Designing a minibinder against the copper chaperone PCu(A)C

A methionine on a strand, with histidines nearby, was the most distinctive residue of this site on the Cellvibrio copper chaperone PCu(A)C. Proline-containing loops bordered the surrounding strands. Every structure and every effect on binding described here came from computation, not from experiment.

The target sequence, possibly one domain of the protein: MRIHWFAGIILLCNSTLVLADLQISDGWVKLAPPGAKANAAYLQFYNPTKQPVVIESINANCCAHLMLHRTRYENDRAIMEHVDQLTIPAQSHVELIPGGLHIMLINAMQPLIVGDTIEMQLHFNNGQQQTIHLPVKADGP

The starting binder, 79 residues long: MIIYYADGVGFAREDLQRLYKKLQKAPKEERPRLIKDFMQGMIPASSYSGEDDENPTIDIEEVREVLLDALEEIKKENQ

Structure prediction before any mutation:
Amino acid sequence: MRIHWFAGIILLCNSTLVLADLQISDGWVKLAPPGAKANAAYLQFYNPTKQPVVIESINANCCAHLMLHRTRYENDRAIMEHVDQLTIPAQSHVELIPGGLHIMLINAMQPLIVGDTIEMQLHFNNGQQQTIHLPVKADGP
Amino acid sequence: MIIYYADGVGFAREDLQRLYKKLQKAPKEERPRLIKDFMQGMIPASSYSGEDDENPTIDIEEVREVLLDALEEIKKENQ
């Protein structure tokens, strides 16, 4: 019995739980007009690790659900496309900017206003997660 | 609260007033970029209508026309 206890501890210590610590910069949630059912968020991810990081879902307590979207342009039309997951390649930047990739925040329980900070949880395909904080702003940086 | 709509994209009057002030301070050659950035920032949130419309589409030229008309209205009010 006592030997099994020590083996359990050793296994936890040998677990390389490398957190997928994406570096976040220029993050913000855009203020939406009254009556809008969604807000868009923008940021830059940097993956300093030697392995790709794959975001497969995002959530936040503010809102019913979050999803990744991309704006694509075709024949003078903007098309909003769902993105199932986002890969941040090793030692690379991925930008979420107006006119491109963004996070949609759907059905906020209270209108998001300037001065709010939105806590989001990024869920990675390896089962790890990372918490980020983005301010609500009328205009970007 | 006044909101201008084009093809499902909404512009709150307060957002347009801030854009107008930014345009007044910007060099003339930067103004098209500032208008484009404003439009692109408003499209995602305004275009979402629900899960039944997973790939909504927006007529960019219609949105631009309404935006420019609304900015002209803001300009006249400030004269």

In the starting model, the binder's second helix lay across the target's strands, with binder I43 against that methionine, M80. The following binder loop made backbone hydrogen bonds to target A78 and M80. Each step edited the parent sequence, meaning the best design so far, and edits were carried forward only when the modelled interface improved.

Step 1 was M1Y/A12F/A45H/E54M. Binder M1 had rested on target P34 and helical A45 on target N39, while binder A12 and E54 grazed target P34 and M80, respectively. The modelled interface deteriorated. The variant could not be placed reliably, perhaps because of its added bulk, but no single edit could be blamed.

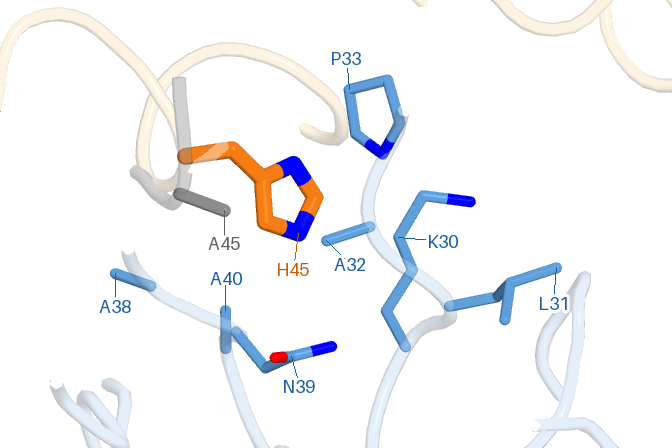
A45H is shown with the old side chain in gray, the new one in orange, and target residues including P33, A38 and N39 in blue. These views use one predicted model apiece and draw its polar contacts as dashes; the text counts only contacts that most of the models share.

Step 2, G41D, replaced a second-helix glycine that lightly touched target K30, Y42 and P98. The modelled interface stayed about the same. The aspartate settled against target K30 and P98, and binder K22 gained a salt bridge to target D139. Losses elsewhere, including binder Q40's hydrogen bond to target Y73, may have offset these gains.

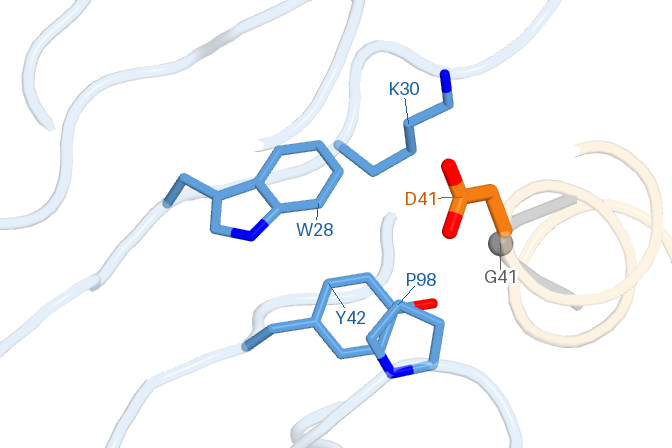
G41D is shown with target W28, K30, Y42 and P98.

Step 3, Q40A, shortened the glutamine that hydrogen-bonded to target Y73 and lay against P98 and G99. The modelled interface improved, and the edit entered the parent sequence. Alanine kept only the contact with target P98. A small, helix-favoring residue probably fitted this spot well enough to outweigh the lost hydrogen bond.

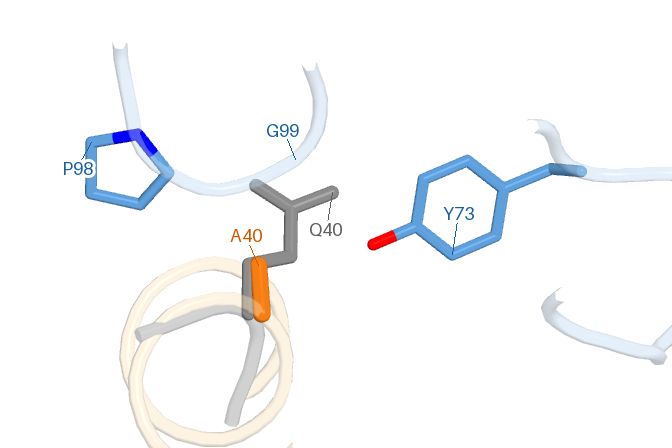
Q40A is shown beside target Y73, P98 and G99.

In step 4, M42K put a charge where a helical methionine had leaned on target P33. This made the modelled interface deteriorate. Lysine found no lasting partner and the binder sat differently, suggesting that nonpolar contact with the proline ring had helped to position it.

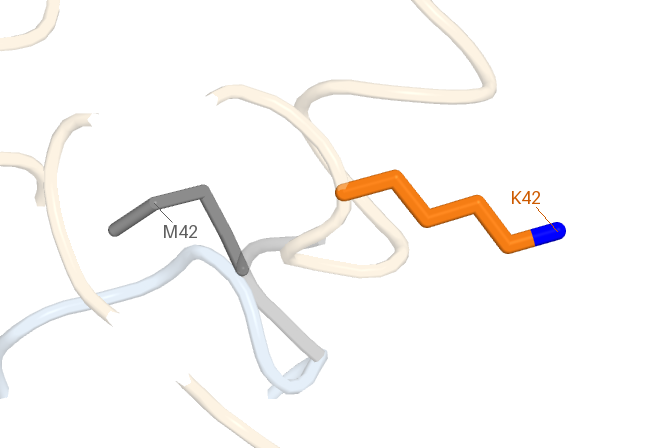
M42K is shown with the old binder laid onto the new pose.

Step 5, I2V, trimmed a loop residue with no consistent target contact. There was little change in the modelled interface. Valine did not engage the target either, which likely explained the indifference.

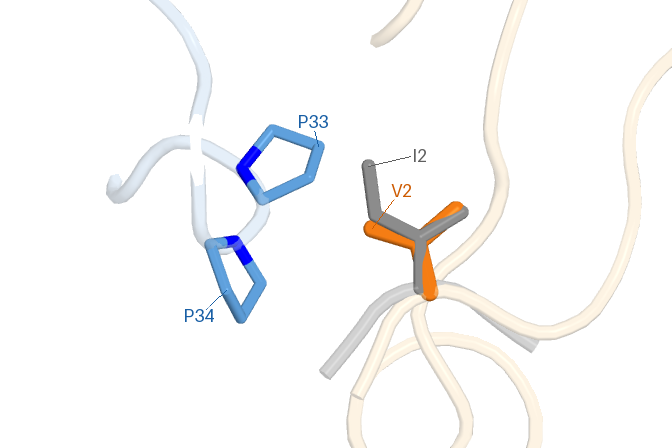
I2V is shown with target P33 and P34.

Step 6 combined P44A/S49D/N55P. Binder P44 had nestled against target A40, M80 and H102; in the binder's loop, S49 brushed target K37, and N55 brushed target M80, E81 and H82. The modelled interface deteriorated. Alanine retained only target H102, although the new proline met target M80. Poorer filling at position 44 was a plausible cause, but was not isolated.

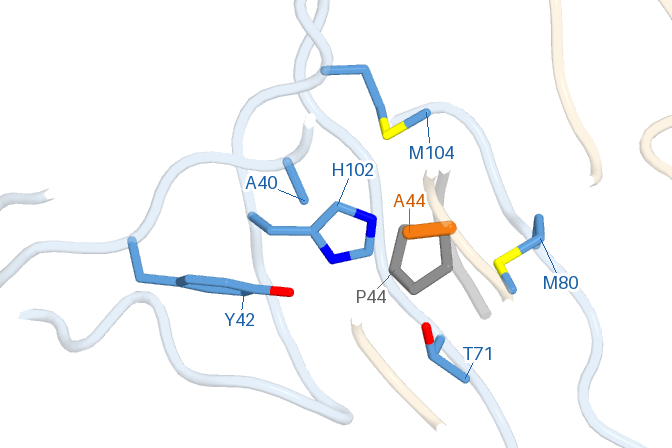
P44A is shown among target A40, M80, H102 and M104.

Step 7, G10P, changed a glycine in the binder's second strand that just reached target P33. The modelled interface improved greatly, and the proline was kept. Both binder P10 and A12 now pressed on target P33. Proline probably supplied nonpolar surface while restraining a flexible backbone.

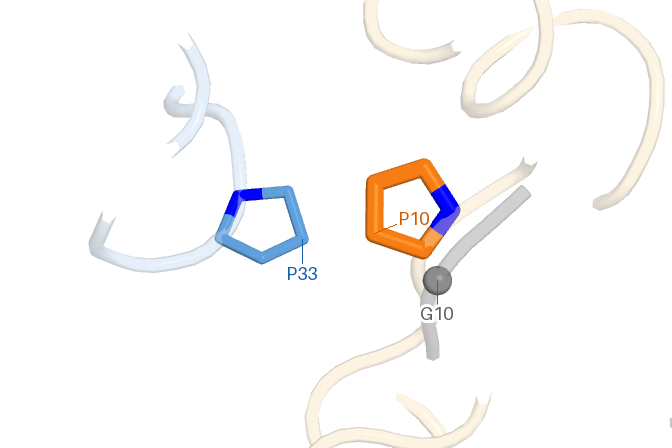
G10P is shown next to target P33.

Step 8 was P10R/P44M/A45R. Binder P10 had contacted target P33, binder P44 sat on target A40, H102 and M104, and binder A45 skimmed target A32, P33, A36 and A38. The modelled interface deteriorated sharply, leaving no trustworthy arrangement of the complex. Long side chains, including charged arginines, probably suited these compact, largely nonpolar spaces poorly.

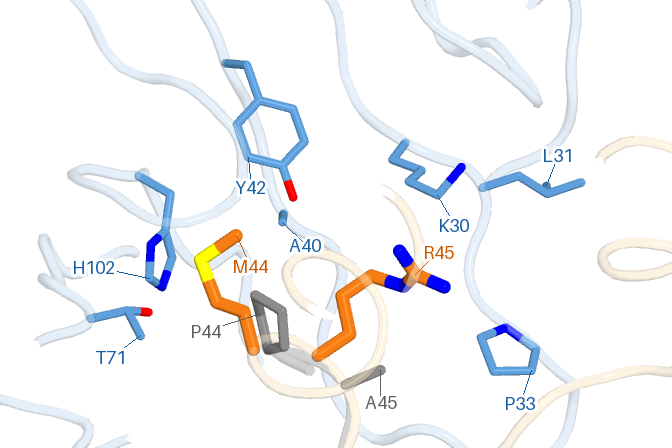
P44M/A45R is shown with target residues including P33, A40, Y42 and H102.

Step 9 applied N55P alone, at a loop asparagine then resting on target E81. The modelled interface was essentially unchanged. The new proline and binder P44 both met target M80, apparently an even trade. This made N55P a less likely cause of the result in step 6.

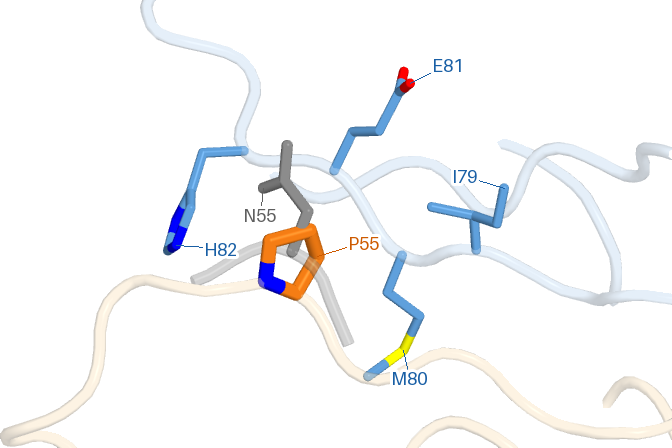
N55P is shown along target I79, M80, E81 and H82.

Step 10, A40I, enlarged the binder alanine lying against target P98. The modelled interface deteriorated, even though isoleucine reached target Y73 as well. As with the original glutamine, more contact did not help. Crowding, or the cost of a beta-branched residue in a helix, may have been responsible.

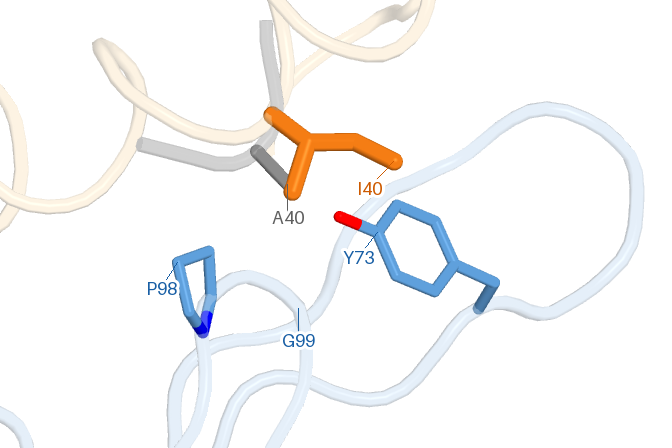
A40I is shown beside target Y73, P98 and G99.

In step 11, T57E replaced a loop threonine that leaned on target I79. Deterioration of the modelled interface followed. Glutamate kept that contact and added a salt bridge and a backbone hydrogen bond to target R77, which also paired with binder D59. These contacts did not explain the result.

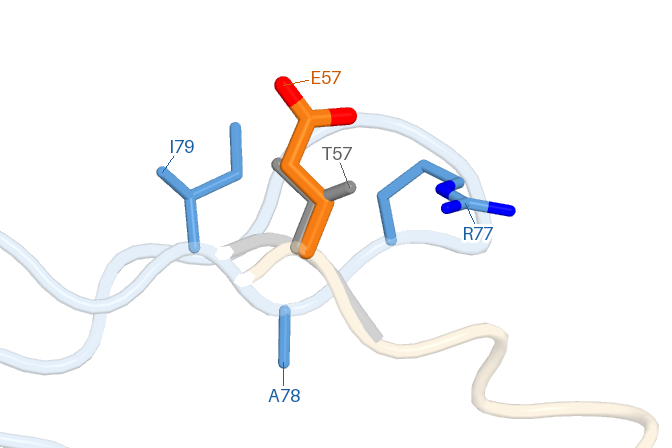
T57E is shown with target R77, A78 and I79.

Step 12 was D7A/A40G/I60V/E61D. Binder D7 had no regular partner, and binder A40 touched target P98. In the third helix, I60 lay against target Y73, D76, R77 and A78, and E61 sat near the like charge of target D76. The modelled interface deteriorated severely. Positions 60 and 61 kept their contacts, but glycine only grazed the target, and packing was lost elsewhere, including binder I43 on target M80. Glycine may have loosened the second helix, though the edits were not separated.

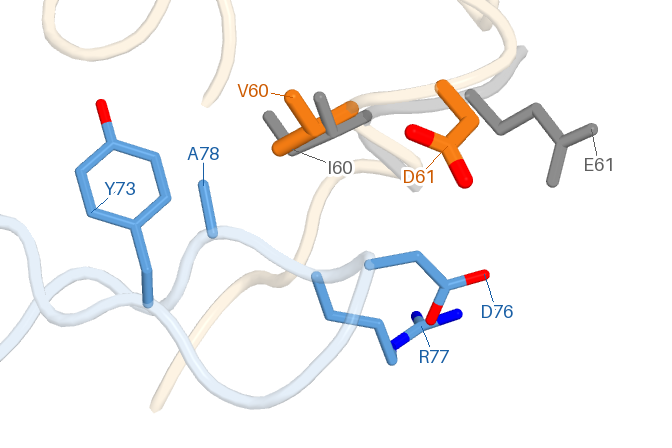
I60V/E61D is shown with target Y73, D76, R77 and A78.

Step 13, N55K/P56W/I58D, altered the binder loop where N55 touched target E81, and P56 and I58 made backbone hydrogen bonds to target M80 and A78. The modelled interface deteriorated greatly, and no dependable placement emerged. Together the edits probably disturbed the loop shape needed for backbone pairing.

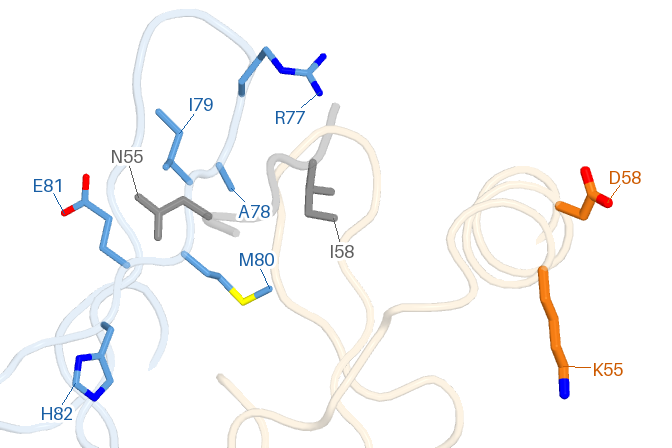
N55K/I58D is shown along target R77 through H82, with the variant laid onto the earlier design's pose.

Step 14 was S47Y/G50E/I58V, in the same loop. Binder S47 had rested on target M80, G50 lacked a stable partner, and I58 paired with target A78. The modelled interface improved, and all three edits were carried forward. Tyrosine spread over target A38, H69, M104 and I106, glutamate brushed target H65, M67 and I106, and valine preserved the backbone bond. Covering a largely nonpolar patch probably helped, although the credit belonged to the set.

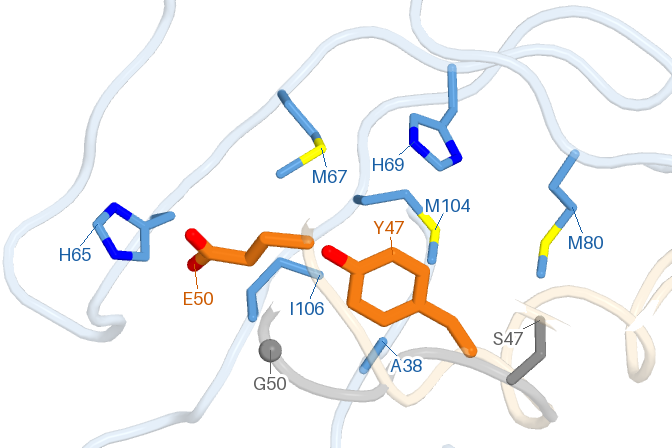
S47Y/G50E is shown with target A38, H65, M67, H69, M104 and I106.

Step 15, Y47K, exchanged only that tyrosine, which had covered target A38, H69, M104 and I106. The modelled interface deteriorated. Lysine merely skimmed target M80, and binder T57 lost a backbone hydrogen bond to target R77. This supported the inference that a broad ring suited the patch better than a flexible, charged chain.

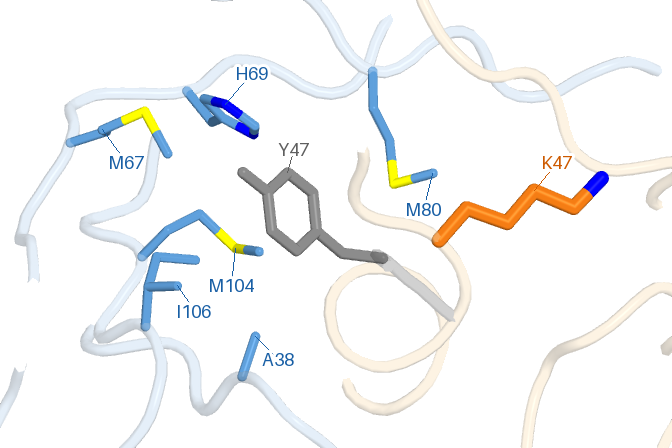
Y47K is shown among target A38, H69, M80, M104 and I106.

Step 16, D59N, neutralized a loop residue in glancing contact with target D76 and R77. It left the modelled interface much as before. Asparagine touched the same residues just as lightly, so the charge seemed to matter little.

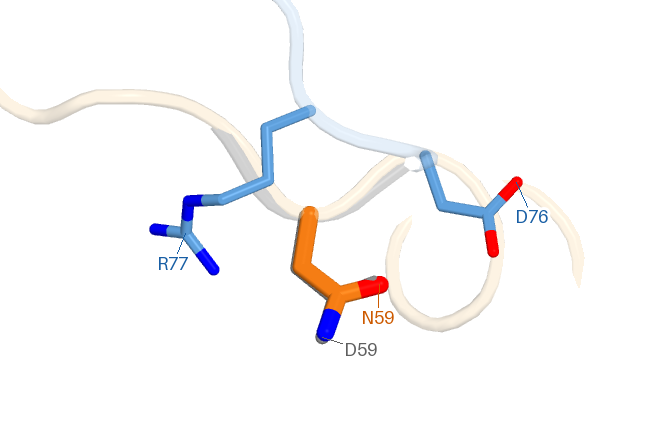
D59N is shown near target D76 and R77.

Step 17 combined D37L/A40V/E61I. Binder D37 had grazed target P98, binder A40 rested on it, and binder E61 lay against the similarly charged target D76. The modelled interface deteriorated, although the charge repulsion disappeared and valine also reached target G99. Branching at position 40 was a possible cause, echoing step 10, but the other edits could have contributed.

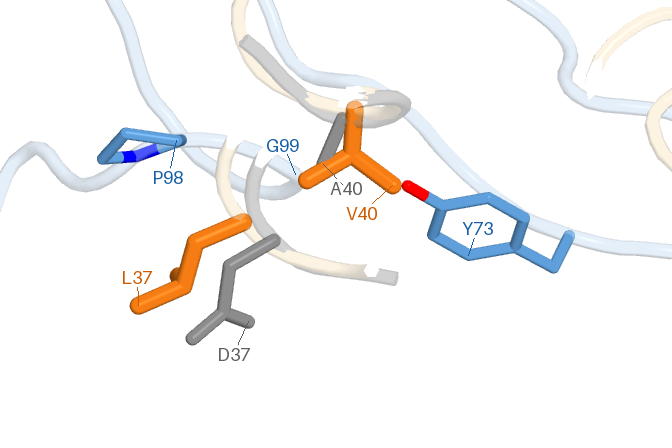
D37L/A40V is shown with target Y73, P98 and G99.

Step 18, P44Y, replaced the helical proline seated on target A40, H102 and M104. A large deterioration of the modelled interface resulted, and the binder could no longer be positioned with confidence. Tyrosine was probably too big for this space.

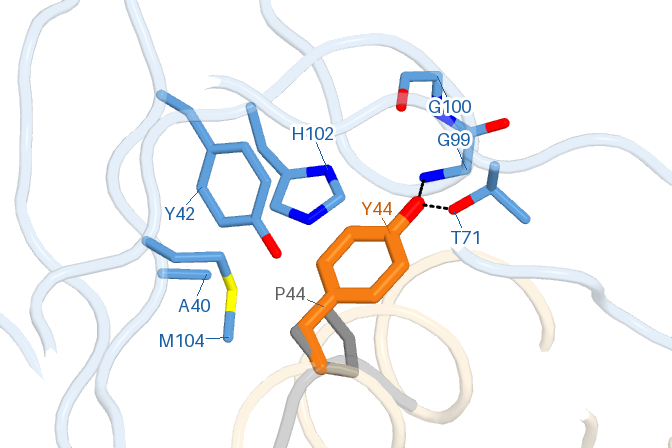
P44Y is shown among target A40, Y42, T71, H102 and M104.

Step 19 was G41Q/Y48Q/T57I/D69E. Binder G41 had brushed target K30, Y42 and P98, and binder Y48 made a backbone hydrogen bond to target K37. Binder T57 hydrogen-bonded to target R77 and touched I79, while binder D69 had no lasting contact. The modelled interface improved, and all four edits were kept. Binder Q41 lay against target W28 and P98, binder I57 against target R77 and I79, and positions 48 and 69 behaved as before. Elsewhere, binder D15 gained a salt bridge to target K30, and binder E50 settled on target M67. Added packing may have helped, but no edit was isolated.

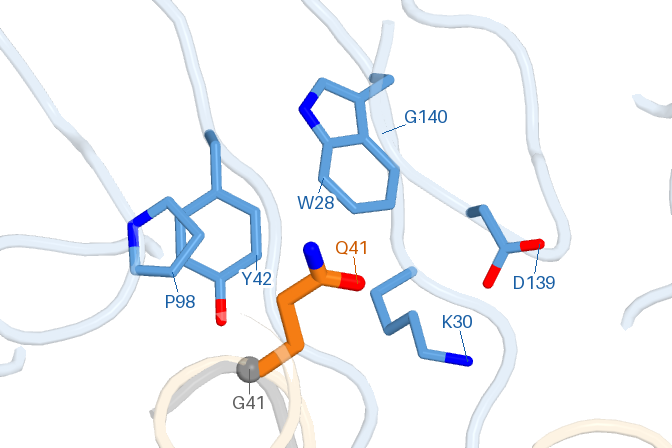
G41Q is shown with target W28, K30, Y42 and P98.

That step produced the best design, carrying G10P/Q40A/G41Q/S47Y/Y48Q/G50E/T57I/I58V/D69E. Its modelled interface was confidently predicted and greatly improved over the start.

The final sequence: MIIYYADGVPFAREDLQRLYKKLQKAPKEERPRLIKDFMAQMIPASYQSEEDDENPIVDIEEVREVLLEALEEIKKENQ

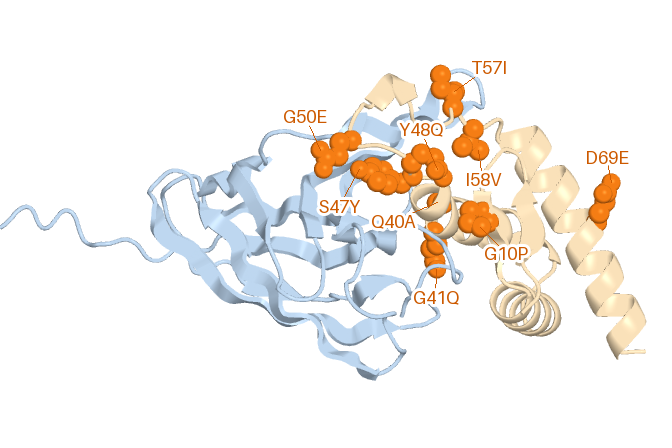
The final complex is shown with the target in pale blue, the binder in pale orange, and side chains that differ from the start as orange spheres.

The predictions favored close-fitting, mostly nonpolar contacts: binder P10 and M42 on target P33, a small alanine at binder position 40 beside target P98, and compact binder P44 against target A40, H102 and M104. Binder I43 covered target M80, and the place for an aromatic ring was position 47, over target A38, M104 and I106. The favored designs also kept backbone pairing from binder positions 58 and 60 to target A78 and D76. Binder Q41 and I57 were supported only as part of a group.

The predictions disfavored lysine at binder positions 42 and 47, glutamate at 57, larger residues at 40 and 44, and the combined charged and bulky replacements in the pairing loop. An extra hydrogen bond or salt bridge did not guarantee stronger predicted binding; matching each side chain to the size and polarity of its patch appeared to matter more.